Engineer: Which surface of the target does the binder cover?

Analyst: A patch of helices, strand and acidic loop on a DUF3168 domain-containing protein from Nitrobacteraceae. All structures and binding outcomes here are computed predictions, not measurements.

Engineer: The target is: MTIVDPSALLQARVVNLLKQAGTVAGDRIFSPVPSNPKFPYVSVGNIQIISEKVECLEGAEIFLTLDGWSRENSKLEIHQLGAQITAALDDADLSDGQVTVNSCLLESTVYLDDPDGKTRHAVLTFHILTD

The starting antibody Fv, numbered sequentially along each chain, is: VH: EVQLVQSGAEVKKPGASVKVSCKASGYNVDYSRLHWVRQAPGQGLEWMGRISPSSGGANYAQKFQGRVTMTRDTSISTAYMELSRLRSDDTAVYYCARSNFDYWGQGTLVTVSS VL: QSVLTQPPSVSEAPRQRVTISCSGSSSNIGSTGVHWYQQLPGKAPKLLIYYNAFRPAGVSDRFSGSKSGTSASLAISGLQSEDEADYYCAARVSSSVPRVFGGGTKLTVL

Predicted complex (target, then binder):
């Protein structure tokens, strides 16, 4: 009686969905991020699986982090990218034949500047409930 | 060119059922839930429920629990909403919409009259 | 009554600016944001504004949205007769109720 680890399946589905959404990052949706990526890009980050409330084989509670990166002088591009990621993933159907995803909802968005003053960063966290 | 094309208008008697279809094209339907929203004449928009095209799982607004069934046929990219035990106050335009509600079907008028 | 409260109607002269308000709560507009839809007579709703302030492609910049706390506004500048429509705000309530709509606001351009 083992809960299937959905991480690789979810990462692949998220990458494909974001590429198909046609954000300003285009096909630069990475997991993992290559050396010297071109901007703007998205990285599919940490997957935190919390199963405490779903021990009865009902699924998992998952927090998925995505990071958007931009190097434009204005913050317009990074905010546009954040909105595009949200539009693609909020209430998305990430289910496949092995994992049923009951919900995928935006939990938080944070916009930051890197210490170099040139790199814009969006941190998006999605709350995912699976069977 | 995202398109959601619904079946045509229907006239039903009280106590009957109606099944409205919504055929999706122009996007990867596997990644997007389909929602059903209705609008009674002169009234606002009322969310009815949603279905996952990939899993077939659905959840419904409490008001419609027990009367509505949402299904899909993945081979033809079509979702269905069936509402049973129709009453005159079920007269409405029924819309399908994909996740984010950015694209809507054209609507299907269902008239329930005796 | 609707979870999201809108005035039932607003009117304004051509070329002027109008705002349409939407009041919600911390659990909907305050946490997940607000979306705006235009419904022309006899047509399906059309998305105007998503996540408070963003316009999809093809939507005029005469339409703008804003949010403050648990309230939101849609502003329409340079009013034209084709802007006569019903306008709905919408928000997510919970993971199981992904959209609730306001009662709608009928805009008349006089």

Heavy-chain Ser52, in CDR-H2, hydrogen-bonds to target Asp93. Which way does affinity move with aspartate in its place?

Analyst: Predicted affinity stays about level. The aspartate only grazes Asp93, and heavy-chain His35 and Arg50 lose their bonds to target Asp91. The contacts don't explain why this is tolerated.

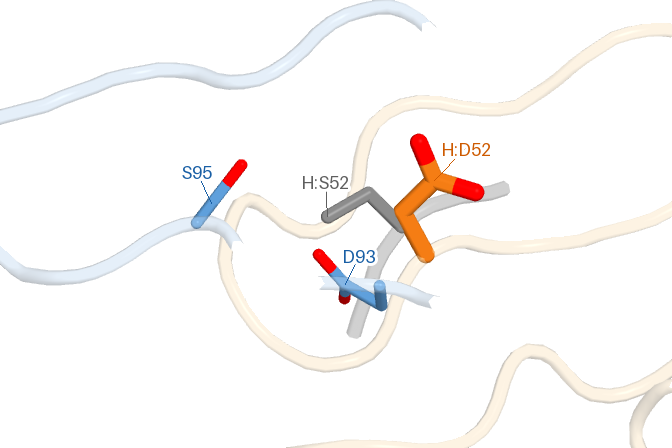
Aspartate in place of heavy-chain Ser52 near Asp93 and Ser95, with old side chain gray, new orange and target residues blue. Each close-up shows one of several predicted models, with close polar atoms joined by dashes; the text counts only contacts that most of the models share.

Engineer: Heavy-chain Tyr31, in CDR-H1, rests against target Arg13 and Leu17 and bonds backbone to backbone with Asp93. What is expected from lysine there?

Analyst: Much weaker predicted binding, with no reliable pose. Losing the ring and putting positive charge near Arg13 may both hurt.

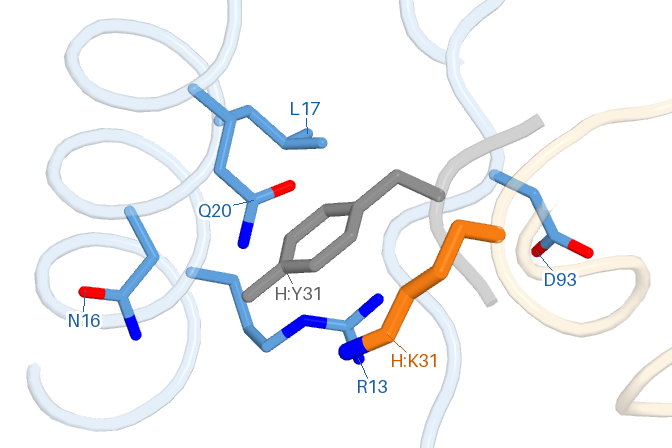
Lysine in place of heavy-chain Tyr31, with target Arg13, Leu17 and Asp93.

Engineer: How does asparagine in place of heavy-chain Ser52, Asp93's partner, compare with the incumbent?

Analyst: Binding is likely impaired, and the pose is uncertain. Size alone is a poor explanation, since aspartate is similarly large.

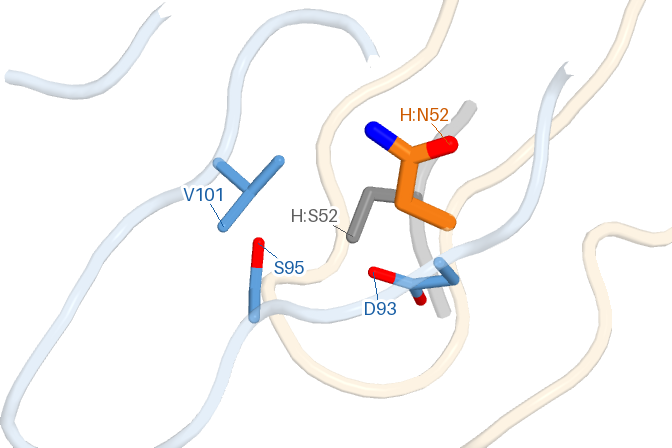
Asparagine in place of heavy-chain Ser52, with target Asp93 and Ser95.

Engineer: Where does affinity go with phenylalanine in place of heavy-chain Tyr31, the ring against Arg13 and Leu17?

Analyst: Essentially nowhere, as modelled. Phenylalanine keeps those contacts and the backbone bond, and reaches target Asn16 and Gln20. The hydroxyl appears dispensable.

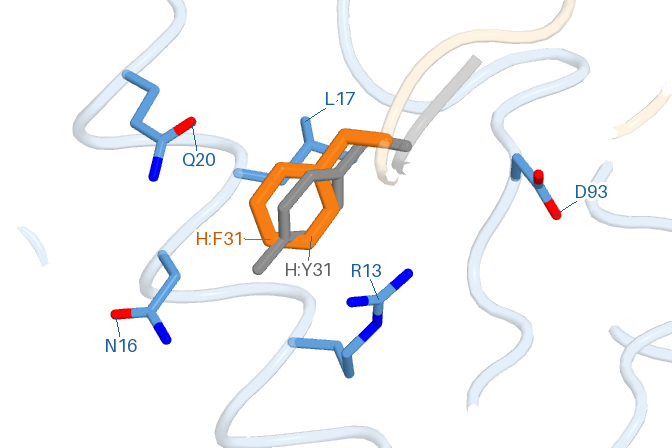
Phenylalanine in place of heavy-chain Tyr31, with target Arg13, Asn16, Leu17 and Gln20.

Engineer: Heavy-chain Ser54 hydrogen-bonds to target Asp93 and the Ser95 backbone. What should arginine there do?

Analyst: Little effect on binding is expected. It loses the Asp93 bonds and nears the like-charged target Arg13, but added contact with Asp96 may compensate.

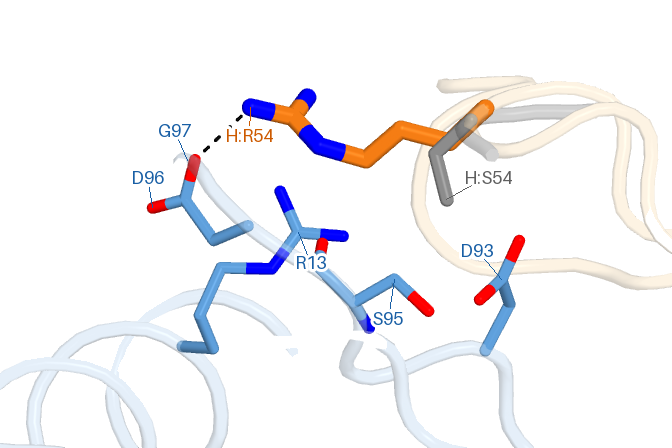
Arginine in place of heavy-chain Ser54, with target Arg13, Ser95 and Asp96.

Engineer: And phenylalanine in place of that same Ser54, against the incumbent?

Analyst: Binding is likely comparable. Its backbone still bonds to Asp93, and it lies along target Ser95, Asp96 and Gly97. This position seems to have room.

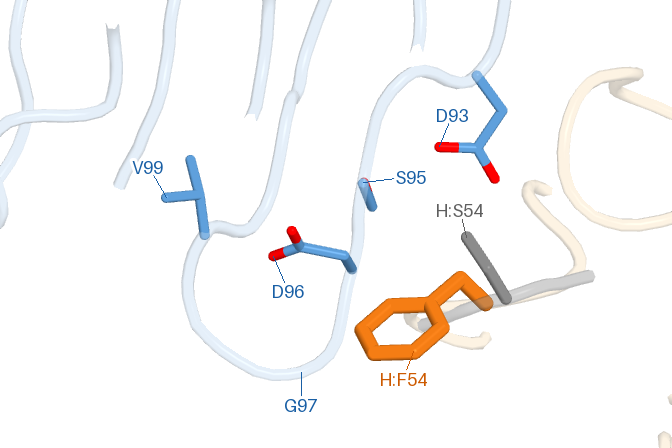
Phenylalanine in place of heavy-chain Ser54, with target Ser95, Asp96 and Gly97.

Engineer: Which way does histidine in place of heavy-chain Ser52, with its Asp93 bond, move affinity?

Analyst: Sharply downward in the prediction, with no dependable pose. A ring may be too bulky here.

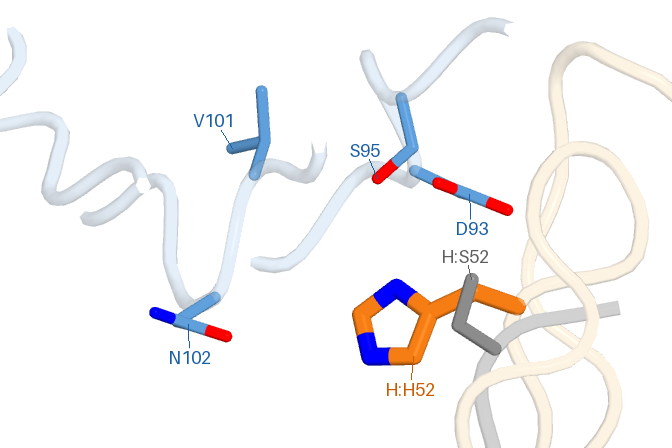
Histidine in place of heavy-chain Ser52, with target Asp93, Ser95 and Val101.

Engineer: Heavy-chain Arg33 forms a salt bridge with target Asp91, touches Asp93 and bonds to the Val101 and Asn102 backbone. What is expected from histidine?

Analyst: Much stronger predicted binding, making this variant the incumbent. Histidine bonds to Asp91's backbone and still touches Asp93, while heavy-chain Arg50 picks up the Asn102 backbone. The shorter side chain may relieve crowding between two arginines.

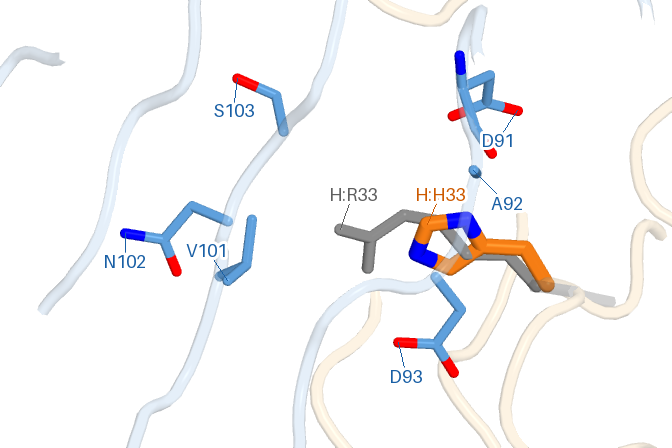
Histidine in place of heavy-chain Arg33, with target Asp91, Asp93 and Asn102.

Engineer: Light-chain Ser96, in CDR-L3, just brushes target Leu105. How does arginine there compare?

Analyst: Binding is likely impaired. Arginine finds no lasting partner, and small gains and losses in the heavy chain leave the cause unclear.

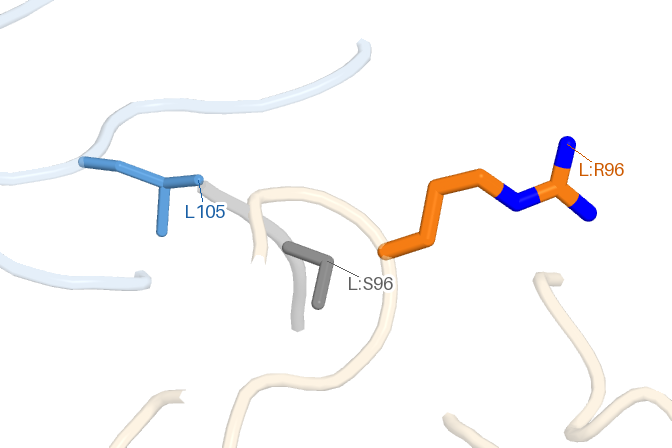
Arginine in place of light-chain Ser96, with target Leu105.

Engineer: Heavy-chain Ser32 hardly contacts target Asp93. Where does phenylalanine in its place take affinity?

Analyst: Upward in the prediction, so it joins His33 in the incumbent. The ring also hardly contacts Asp93, while heavy-chain Ser99 replaces Arg50 in packing against Asp91. It might steady CDR-H1, but direct contacts don't explain the gain.

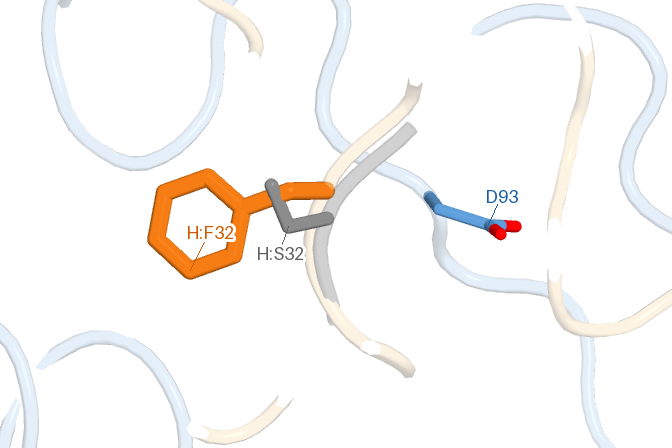
Phenylalanine in place of heavy-chain Ser32, with target Asp93.

Engineer: Light-chain Ser95 also skims target Leu105. What should arginine there do?

Analyst: It is expected to diminish binding. It bonds to target Ser103 and His127 and leans on Leu105 and Leu129, but heavy-chain Arg50 loses its Asp91 salt bridge. That loss may outweigh the additions.

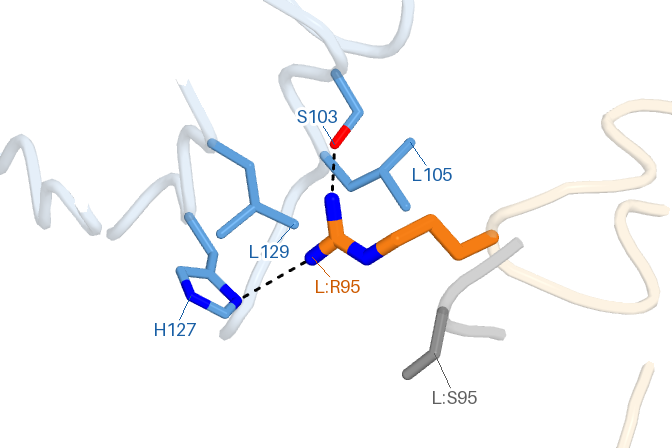
Arginine in place of light-chain Ser95, the old binder overlaid on the new pose, with target Ser103, Leu105, His127 and Leu129.

Engineer: Heavy-chain Arg50 holds that salt bridge and bonds to the Asn102 backbone. How does leucine in its place compare?

Analyst: Binding is likely impaired. Leucine scarcely reaches Asp91 and can supply neither bond. New contact between light-chain Val97 and target Leu105 apparently cannot compensate.

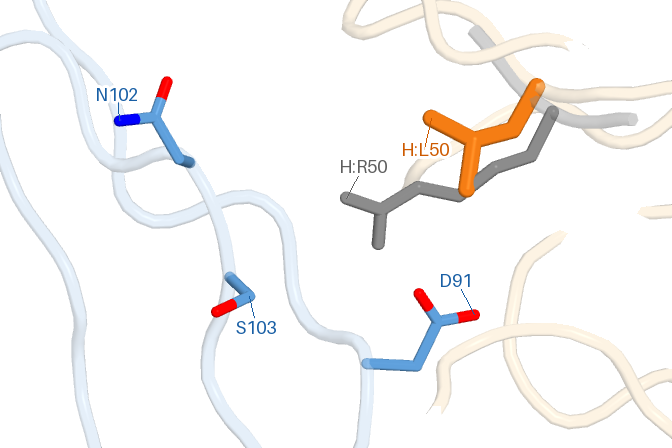
Leucine in place of heavy-chain Arg50, with target Asp91 and Asn102.

Engineer: Next come leucine in place of heavy-chain Asp30, isoleucine in place of Pro53, lysine in place of Gly57, and methionine in place of light-chain Tyr51. Asp30's backbone bonds to target Arg13, Pro53 grazes Asp93, Gly57 has no steady partner, and Tyr51 covers Ala83, Thr86 and Ala87. Which way does affinity move?

Analyst: Predicted affinity rises, and all four enter the incumbent. Heavy-chain Leu30 keeps the Arg13 bond, and Ile53 bonds to Asp93 through its backbone, which has the amide hydrogen proline lacks. Lys57 touches target Thr100, bonds to Asn102 and forms a salt bridge with Asp131. Light-chain Met51 retains Ala83 and Thr86, while heavy-chain Ser54 loses its side-chain bond to Asp93. The new polar bonds plausibly help, but no mutation can be credited alone.

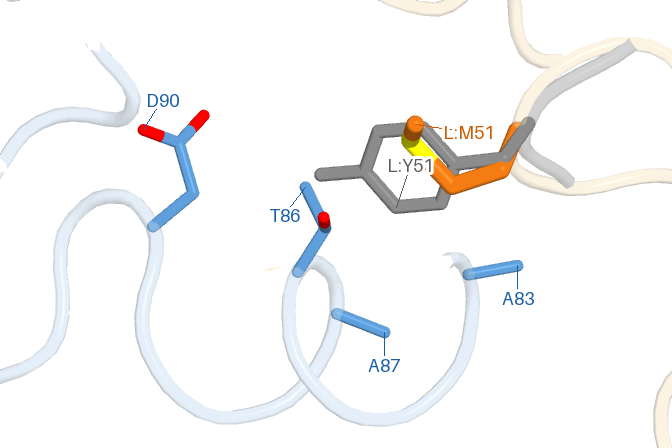
Methionine in place of light-chain Tyr51, with target Ala83, Thr86 and Ala87.

Engineer: Now take aspartate in place of heavy-chain His33, isoleucine in place of Leu34, proline in place of Ile53, and tyrosine in place of light-chain Met51. His33 bonds to target Asp91, Leu34 has no steady contact, Ile53 bonds to Asp93, and Met51 touches Ala83 and Thr86. What is expected?

Analyst: Greatly diminished binding is predicted. Heavy-chain Asp33 sits near the like-charged Asp93, Ile34 and Pro53 make no lasting contact, and Tyr31, His35 and Arg50 lose hydrogen bonds. Light-chain Tyr51 does bond to target Asp90. Repulsion is a plausible cause, though not isolated.

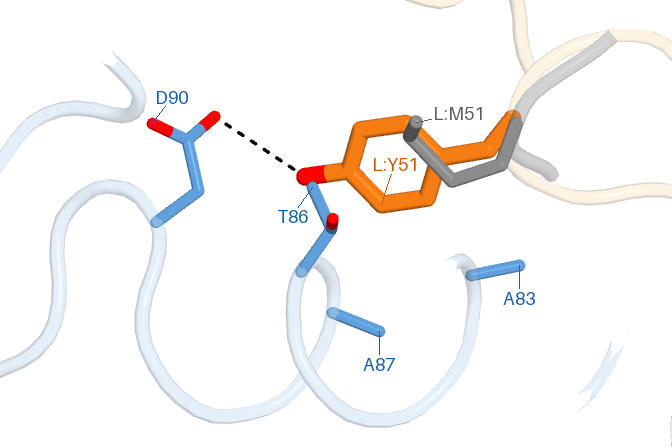
Tyrosine in place of light-chain Met51, with target Thr86, Ala87 and Asp90.

Engineer: Consider leucine in place of heavy-chain Phe32, histidine in place of Arg50, threonine in place of Ser54, and arginine in place of light-chain Ser96. Phe32 grazes target Asp93, Arg50 holds Asp91 and Asn102, Ser54 bonds to Asp93 and Ser95, and Ser96 brushes Leu105. How does this compare?

Analyst: Binding is likely far weaker. Heavy-chain Leu32 and His50 only skim the target, Thr54 touches Ser95 and Asp96 without the hydrogen bonds, and light-chain Arg96 finds no steady partner. Replacing Arg50 and adding Arg96 each hurt predicted binding earlier, so both may contribute.

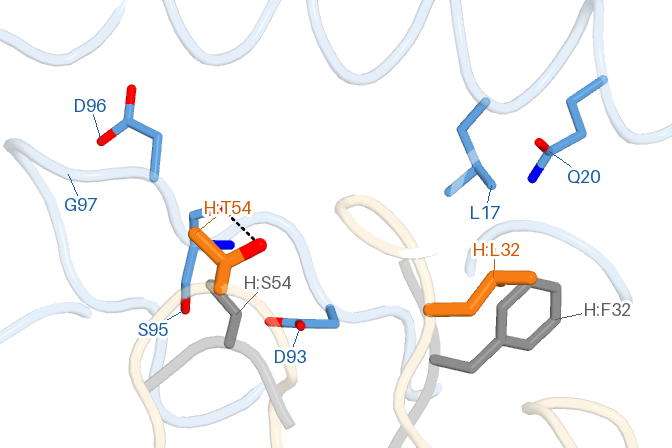
Threonine in place of heavy-chain Ser54 and leucine in place of Phe32, with target Leu17, Asp93, Ser95 and Asp96.

Engineer: Which design is best overall?

Analyst: The one with heavy-chain Leu30, Phe32, His33, Ile53 and Lys57 and light-chain Met51. It has a confidently modelled interface and is predicted to bind far better than the start.

Its sequence is: VH: EVQLVQSGAEVKKPGASVKVSCKASGYNVLYFHLHWVRQAPGQGLEWMGRISISSGKANYAQKFQGRVTMTRDTSISTAYMELSRLRSDDTAVYYCARSNFDYWGQGTLVTVSS VL: QSVLTQPPSVSEAPRQRVTISCSGSSSNIGSTGVHWYQQLPGKAPKLLIYMNAFRPAGVSDRFSGSKSGTSASLAISGLQSEDEADYYCAARVSSSVPRVFGGGTKLTVL

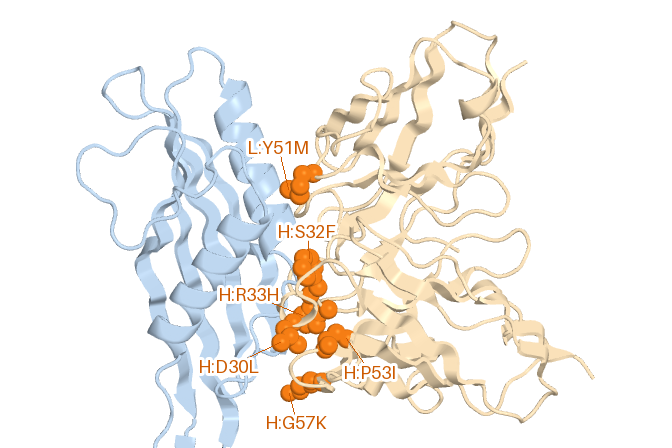
The final complex, target pale blue and binder pale orange, with side chains changed from the start as orange spheres.

Engineer: What does this target want from a binder?

Analyst: The predictions favor hydrogen-bond donors around target Asp91 and Asp93: heavy-chain His33, His35 and Arg50 for the first, Ser52 and nearby backbone amides for the second. They favor aromatic rings at heavy-chain 31, against Arg13 and Leu17, and at 32, while 54 tolerates large side chains. Heavy-chain Lys57 pairs with Asp131, though it is supported only as part of a group. Light-chain Tyr50, Met51 and Phe54 give hydrophobic cover to the helix around Ala83, and Arg92 pairs with Asp90.

They disfavor lysine at heavy-chain 31, asparagine or histidine at 52, losing Arg50, arginine at light-chain 95 or 96, and probably an acid at heavy-chain 33.